This lesson follows a nanobody, a single-domain antibody fragment, whose target is an RNase H from an unclassified Butyrivibrio. The binding changes reported here, like the structures, are what a computational model predicts, not what anyone has observed. Residues are numbered sequentially along each chain.

Target sequence: MDNIDLYIHTSIKGVNPTTGKHIYVLEFKSDKGPVTLTGGPKDIEEATSYLAELRAINEALGRLKKTCSINIHIQNRILASALQNKWFAAWKSSGYKNSKGEDVAHKEEWETFNELLKDNTIKTVVCDRHSYSSWMENECGA

Starting binder sequence: QVQLQESGGGLVQPGGSLRLSCAASGTIDNIRLLGWYRQAPGKERELVASILNGGTARYAESVEGRFTISRDNVKNTLYLQMNSLKPEDTAMYYCRDLVGGSWGQGTQVTVSS

Predicted complex (target, then binder):
Amino acid sequence: MDNIDLYIHTSIKGVNPTTGKHIYVLEFKSDKGPVTLTGGPKDIEEATSYLAELRAINEALGRLKKTCSINIHIQNRILASALQNKWFAAWKSSGYKNSKGEDVAHKEEWETFNELLKDNTIKTVVCDRHSYSSWMENECGA
Amino acid sequence: QVQLQESGGGLVQPGGSLRLSCAASGTIDNIRLLGWYRQAPGKERELVASILNGGTARYAESVEGRFTISRDNVKNTLYLQMNSLKPEDTAMYYCRDLVGGSWGQGTQVTVSS
Repeated sequence: MDNIDLYIHTSIKGVNPTTGKHIYVLEFKSDKGPVTLTGGPKDIEEATSYLAELRAINEALGRLKKTCSINIHIQNRILASALQNKWFAAWKSSGYKNSKGEDVAHKEEWETFNELLKDNTIKTVVCDRHSYSSWMENECGA
Repeated sequence: QVQLQESGGGLVQPGGSLRLSCAASGTIDNIRLLGWYRQAPGKERELVASILNGGTARYAESVEGRFTISRDNVKNTLYLQMNSLKPEDTAMYYCRDLVGGSWGQGTQVTVSS
């Protein structure tokens, strides 16, 4: 199973919905050095950083053709908690309902995530900066 | 955005079959994950089946073994073959591009004696 790194960035900061961009890099290790696939910058409206990062993850997962072990590098700590604690699996089992019987936030994006994940494994890395941060900020304009 | 349009719904007796189609306005070869949803009266919309571009399919437990999802990238069409239909399969059926977020307008399936 290939071990890959997924780096996420969004120009959207904070929790208030706004317009911005998201971008990702998938990095594959090879005998000839790292190979990358990029996506974005892509416009997104009425989004928090949580939503922007989750949608970028879904777009990146859709690029995978093989089962992989994926290290996901993101900044949003609430999203990281959902990934690290595997709340997406519990939500799938409960029909994407919270304890009040209401749809969990971003149910449709989490449903898509669960359908894309399949047999892939993930590990979440929360980081403020990584090797691609400066490039991604420049591509997104922030 | 890809536009999606469903067809093939109708009235059918229990135990019968229907084949739903979802035509896309452009090539679906680039659409990574397509799916069928349904919404029964008084119930919430649920994912019934999904299919990746490479052909791997998944099904809700309630329809596994009876429904088959498929895609034809040459015809740019998503299909749902529904066999052994039951009254509880009565719903409006929608196709969806799950990554892009686009929905069809729906086609009604009614299973009644």

The starting design sits across target helices and nearby loops. In CDR1, binder Arg32 hydrogen-bonds to the target's Gly62 backbone, close to the like-charged target Arg63, while binder Leu33 rests against target Glu115 and Leu116. In CDR2, binder Leu52, Thr56 and Arg58 lie along target Lys118, and Ser50 hydrogen-bonds to target Glu115. In CDR3, binder Arg96 forms a salt bridge with target Glu108, Leu98 holds target Thr112 through its own backbone, and Val99 touches target Glu59 and Leu116. Framework residues Tyr37, Glu44 and Leu47 reach target Glu111, Lys97 and Glu115.

This design is the current lead. Each variant is compared with it, and only one predicted to be better takes its place.

What happens when p.Leu33Tyr in CDR1 and p.Leu52Trp in CDR2 are made together?

Prediction: the pair is computed to be unfavorable, so the lead stays. Leu33 had lain against target Glu115 and Leu116, and Leu52 against target Lys118. The model settles on no trustworthy placement for the new side chains; their bulk may be hard to fit.

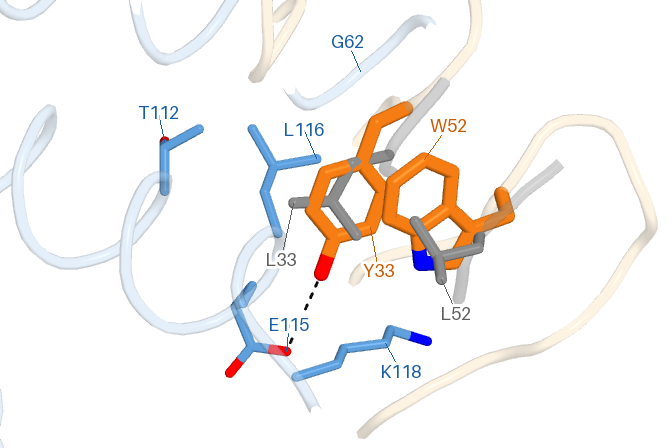
Close-up of p.Leu33Tyr and p.Leu52Trp, old side chains gray and new ones orange, near target residues Glu115, Leu116 and Lys118 in blue. These views use one predicted model apiece and draw its polar contacts as dashes; the text counts only contacts that most of the models share.

How does the current lead respond to p.Arg32Ile in CDR1 with p.Leu52Trp in CDR2?

Prediction: this variant, too, is computed to be unfavorable and is not kept. Arg32 had hydrogen-bonded to the target's Gly62 backbone, which isoleucine's nonpolar side chain cannot do. With the new pose uncertain, the two mutations cannot be judged separately.

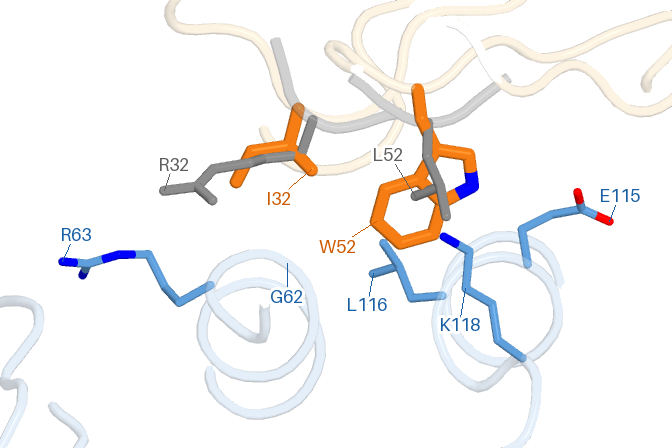
Close-up of p.Arg32Ile and p.Leu52Trp near target residues Gly62, Arg63 and Lys118.

What do p.Leu34Met in CDR1 and p.Leu52Phe in CDR2 do?

Prediction: computed to be unfavorable; the lead is unchanged. Leu34 had no lasting contact with the target, whereas Leu52 rested on target Lys118. The variant's placement is unreliable, so the contacts leave the result unexplained.

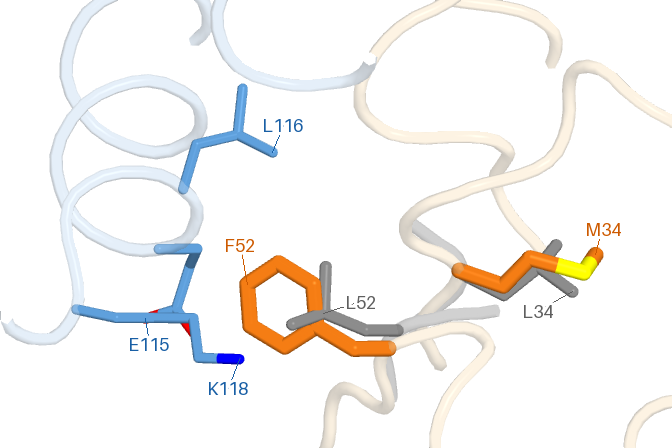
Close-up of p.Leu34Met and p.Leu52Phe near target residues Glu115, Leu116 and Lys118.

And p.Arg32Phe in CDR1 combined with p.Arg58Pro in CDR2?

Prediction: the combination is computed to be unfavorable, and the lead holds. Both arginines sat near like charges on the target, Arg32 by Arg63 and Arg58 by Lys92 and Lys118. Removing that crowding does not rescue the variant, perhaps because Arg32's hydrogen bond to target Gly62 goes too. The modelled pose is again doubtful.

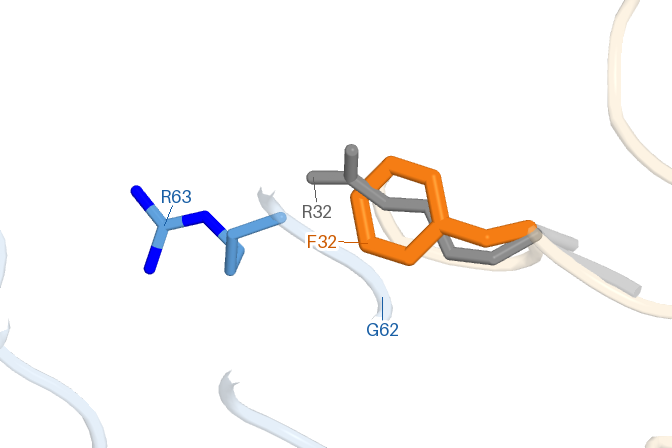
Close-up of p.Arg32Phe near target residues Gly62 and Arg63.

What does p.Leu52His in CDR2 do by itself?

Prediction: it is computed to be strongly favorable, and this variant becomes the current lead. Leucine had only lain against target Lys118; the histidine side chain hydrogen-bonds to the target's Gly62 backbone. Arg32 gives up its own bond there, and Arg58 is no longer crowded by target Lys118. A likely reason is that histidine offers a polar group that leucine lacks.

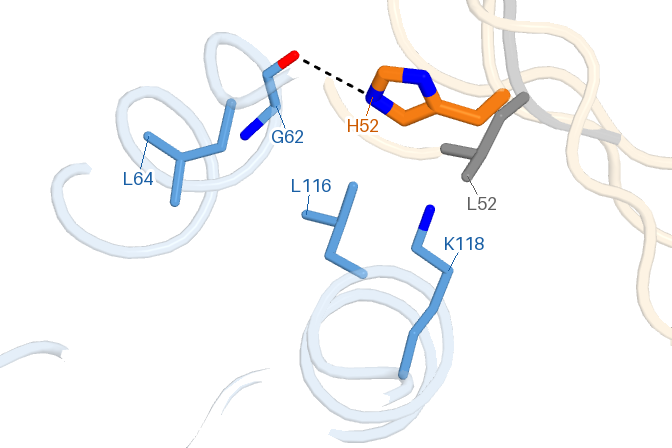
Close-up of p.Leu52His near target residues Gly62, Leu64, Leu116 and Lys118.

From this new lead, what follows p.His52Phe and p.Asn53Ser, neighbors in CDR2?

Prediction: the pair is computed to be strongly unfavorable, so His52 and Asn53 stay. Phe52 lies against target Leu116 and Lys118 but loses histidine's bond to Gly62. Asn53 had only grazed target Lys65, and Ser53 makes no steady contact. Arg32 regains its Gly62 bond and Arg58 gains one to the Glu115 backbone, yet these do not compensate in the prediction.

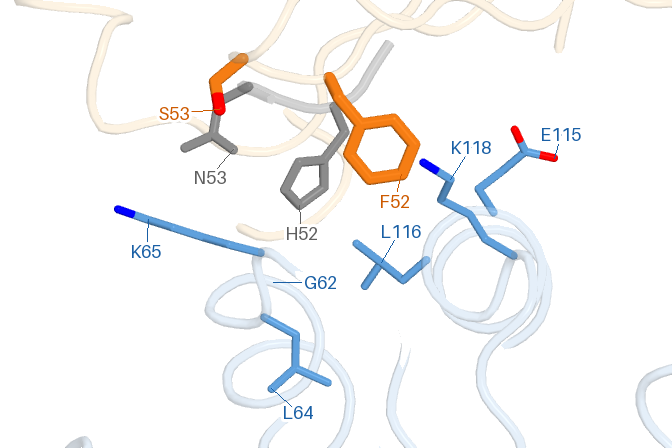
Close-up of p.His52Phe and p.Asn53Ser near target residues Gly62, Lys65, Leu116 and Lys118.

How do p.Asn53Ser in CDR2 and p.Leu98Asp in CDR3 fare together?

Prediction: computed to be strongly unfavorable; neither mutation is carried forward. Leu98 had rested on target Thr112 while its backbone hydrogen-bonded to that residue. No dependable pose emerges for the variant. Aspartate's negative charge near target Glu115 is one plausible problem.

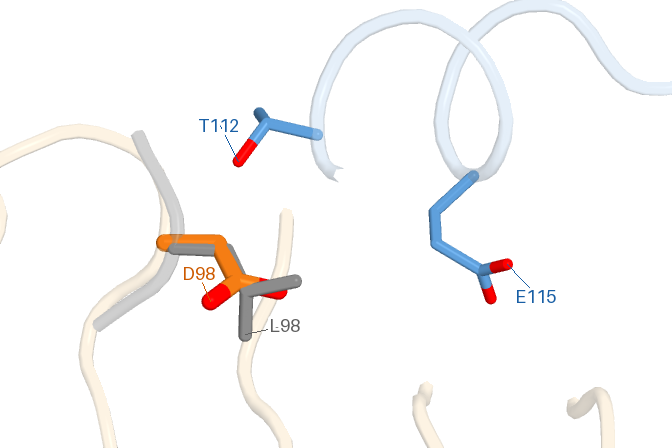
Close-up of p.Leu98Asp, laid onto the earlier design's pose, near target residues Thr112 and Glu115.

What about p.Arg32Tyr in CDR1 with p.Leu98Met in CDR3?

Prediction: the pair is computed to be favorable and becomes the current lead. Tyr32 still lies against target Gly62 and Arg63, without arginine's like charge beside Arg63. Met98 keeps the backbone bond to target Thr112 and also reaches Glu115, though Val99 loses touch with target Leu116. Relief of the charge clash may help, but the two mutations' shares are unknown.

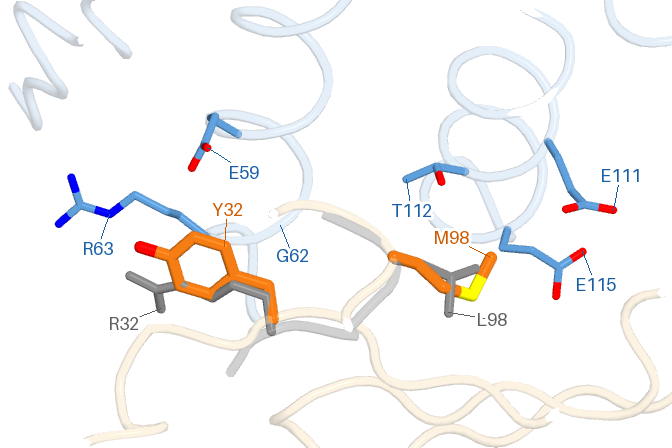
Close-up of p.Arg32Tyr and p.Leu98Met near target residues Gly62, Arg63, Thr112 and Glu115.

What does p.Arg58Phe in CDR2 do to this lead?

Prediction: alone, it is computed to be strongly unfavorable, and Arg58 remains. In the lead, Arg58 forms a salt bridge with target Glu115 despite lying near the like-charged Lys92. Phenylalanine has no charge with which to replace that bridge, a probable reason for the loss, although the variant's pose is uncertain.

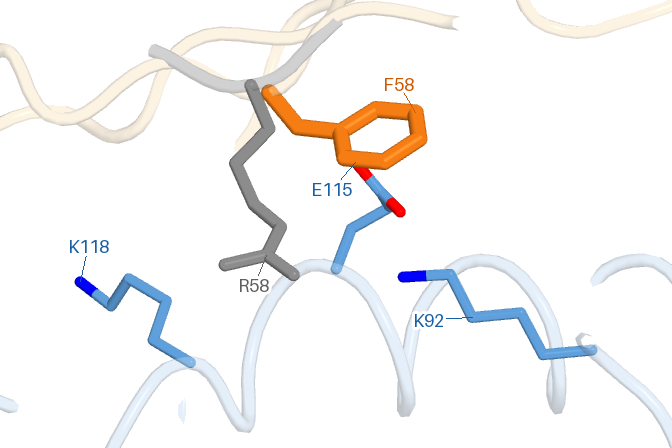
Close-up of p.Arg58Phe, laid onto the earlier design's pose, near target residues Lys92, Glu115 and Lys118.

Does p.Met98His in CDR3 change the picture?

Prediction: it is computed to be strongly unfavorable, so Met98 stays. His98 retains the backbone bond to target Thr112 and adds a side-chain one, while Tyr32 gains a hydrogen bond to target Arg63. Lost are Met98's contact with target Glu115 and Thr56's with Lys118. Perhaps this spot prefers a less polar side chain; hydrogen bonds alone do not predict the ranking.

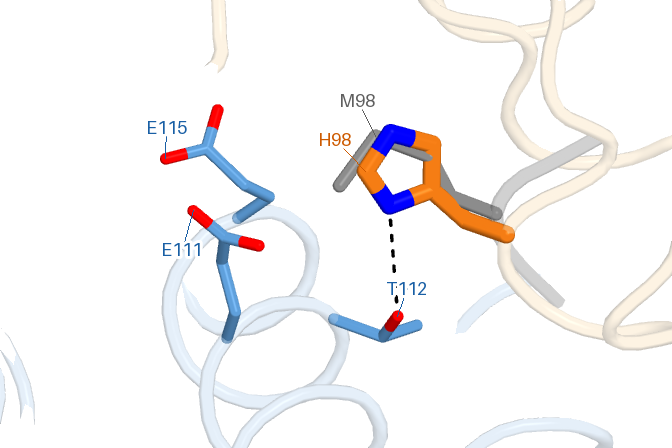
Close-up of p.Met98His near target residues Glu111, Thr112 and Glu115.

What comes of p.Asn53Tyr in CDR2 and p.Arg96Lys in CDR3?

Prediction: together they are computed to be favorable, giving a new current lead. Where Asn53 only grazed target Lys65, Tyr53 lies against Arg63 and Lys65 and hydrogen-bonds to the Arg63 backbone. Lys96 keeps the salt bridge with target Glu108, and His52 now touches Lys65. Tyrosine's larger surface is a plausible contributor, but the pair was not separated.

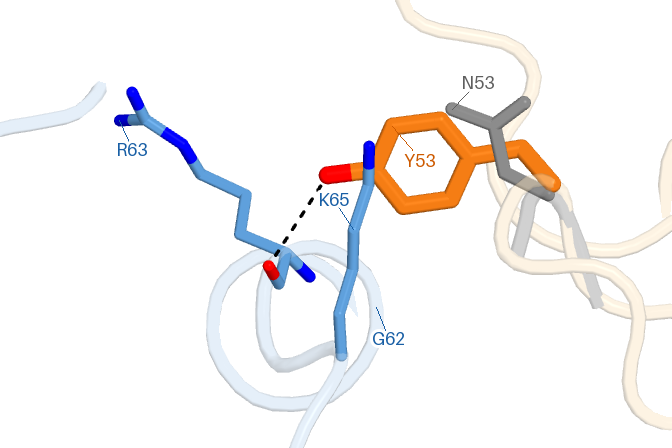
Close-up of p.Asn53Tyr near target residues Gly62, Arg63 and Lys65.

How does that lead take p.Tyr53Gln in CDR2 plus p.Lys96Tyr in CDR3?

Prediction: the double variant is computed to be strongly unfavorable and is set aside. Gln53 hydrogen-bonds to the target's Gly62 backbone but loses tyrosine's contacts with Arg63 and Lys65. Tyr96 makes only slight contact with target Glu108; being uncharged, it cannot keep lysine's salt bridge, which may matter here.

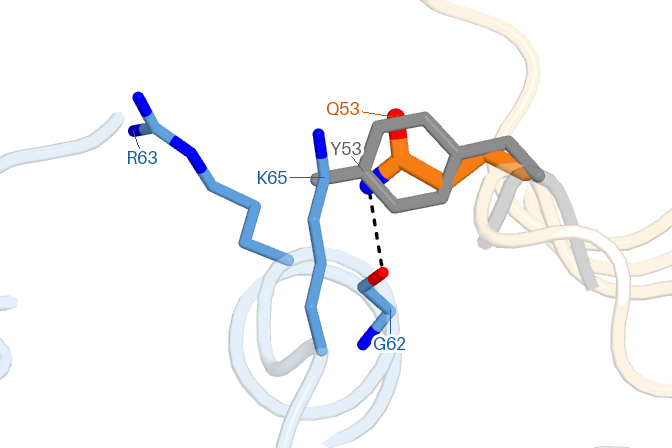
Close-up of p.Tyr53Gln near target residues Gly62, Arg63 and Lys65.

What does p.Lys96Gly in CDR3 do when made alone?

Prediction: it is computed to be unfavorable, and Lys96 is retained. Glycine has no side chain to pair with target Glu108, so the salt bridge disappears, the likeliest reason for the drop. Tyr37 also loses its packing against target Glu111.

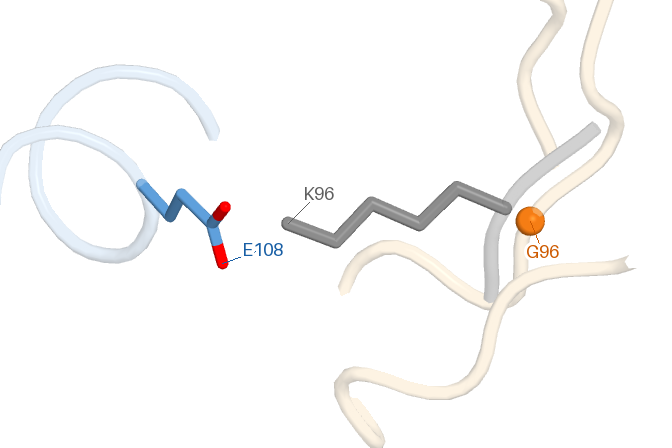
Close-up of p.Lys96Gly near target residue Glu108.

And p.Tyr32His in CDR1 with p.Arg58Glu in CDR2?

Prediction: this pair is computed to be strongly unfavorable; the lead stands. His32 gains a hydrogen bond to the target's Gly62 backbone, and Glu58 forms salt bridges with target Lys92 and Lys118. But Glu58 now sits near the like-charged Glu115, formerly Arg58's partner, which may be costly. Tyr53 also loses its contacts with target Arg63.

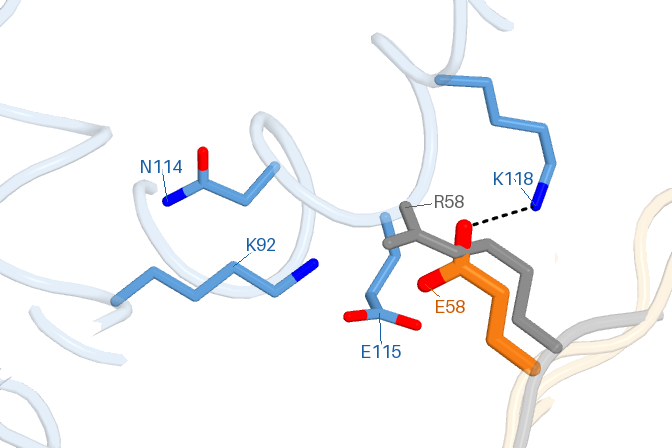
Close-up of p.Arg58Glu near target residues Lys92, Glu115 and Lys118.

What do p.Thr56Val in CDR2 and p.Val99Ile in CDR3 bring?

Prediction: the pair is computed to be neutral, so the current lead is kept. Val56 still rests on target Lys118, as threonine did. Ile99 keeps Val99's contact with target Glu59 and adds Leu116. Such modest changes in size and polarity probably leave the surface much as it was.

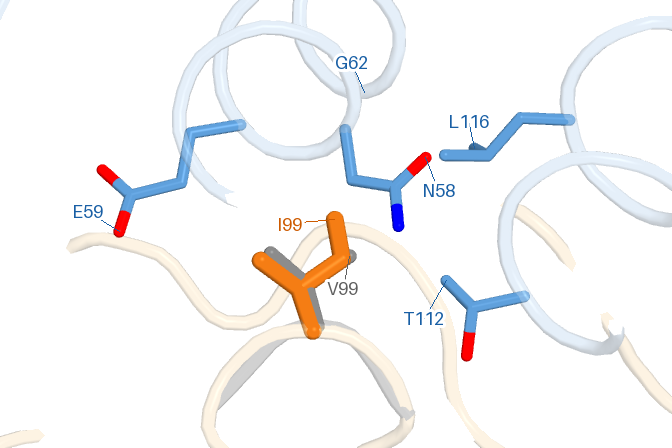
Close-up of p.Val99Ile near target residues Asn58, Glu59, Thr112 and Leu116.

What if p.Tyr32Phe in CDR1 joins p.His52Asp in CDR2?

Prediction: computed to be strongly unfavorable; both original residues stay. Tyr32 had lain against target Gly62 and Arg63, while His52 bonded to the Gly62 backbone and touched Lys65. The model gives no reliable pose for the variant, so the contacts cannot say which mutation does the harm.

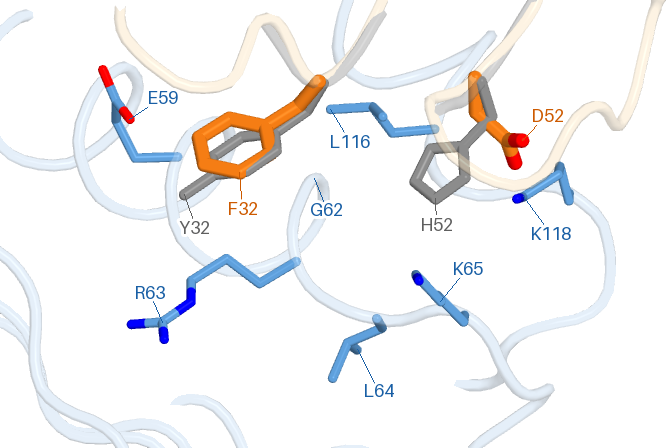
Close-up of p.Tyr32Phe and p.His52Asp, laid onto the earlier design's pose, near target residues Gly62, Arg63 and Lys65.

Finally, what does p.Leu33Phe in CDR1 do?

Prediction: it is computed to be unfavorable, leaving the lead as it was. Phe33 touches target Glu115 as well as Leu116, His52 gains a bond to the Leu64 backbone, and Arg58 reaches Lys118. Yet Ser50 loses its hydrogen bond to target Glu115. The larger ring may disturb its surroundings more than its added contact helps.

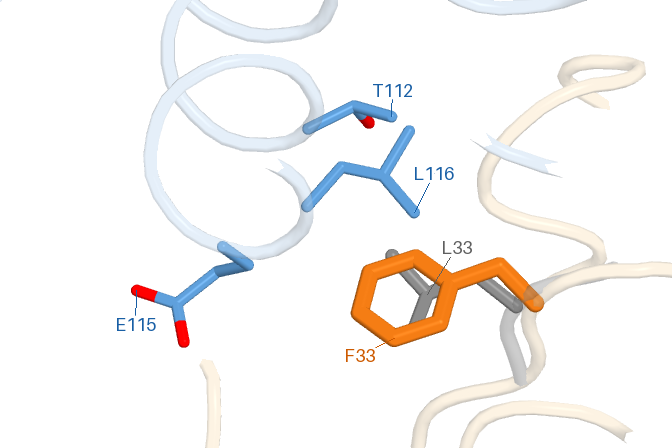
Close-up of p.Leu33Phe near target residues Thr112, Glu115 and Leu116.

The overall best is therefore the lead carrying Tyr32, His52, Tyr53, Lys96 and Met98. Against the starting design, it is computed to be strongly favorable.

Final binder sequence: QVQLQESGGGLVQPGGSLRLSCAASGTIDNIYLLGWYRQAPGKERELVASIHYGGTARYAESVEGRFTISRDNVKNTLYLQMNSLKPEDTAMYYCKDMVGGSWGQGTQVTVSS

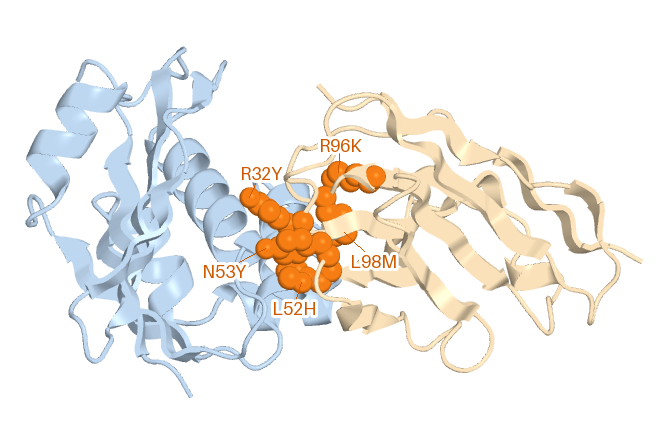
The whole final complex, with the target pale blue, the binder pale orange and the side chains that differ from the start shown as orange spheres.

What does this target want from a binder? The predictions favor histidine at 52, where it can bond to the target's Gly62 backbone; leucine does worse alone, and phenylalanine, tryptophan and aspartate do worse in pairs. They favor a positive charge at 96 facing target Glu108, and arginine at 58 facing Glu115. Avoid losing either charge, or reversing the one at 58, though that reversal was tried only in a pair.

At 98, methionine is favored over histidine; its edge over leucine is less certain, since it arrived with Tyr32, and aspartate failed only in company. Tyrosine at 32 and 53 suits the surface around target Gly62, Arg63 and Lys65, but its separate contributions are unproven. Keep leucine at 33, where a larger aromatic ring looks unhelpful. Positions 56 and 99 seem to tolerate small changes. Tyr37, Glu44, Leu47 and Ser50 also contact the target but were never varied, so keeping them is the cautious choice. Above all, a new contact is not enough if it costs an established one: several variants gained hydrogen bonds or salt bridges and were still predicted to bind less well.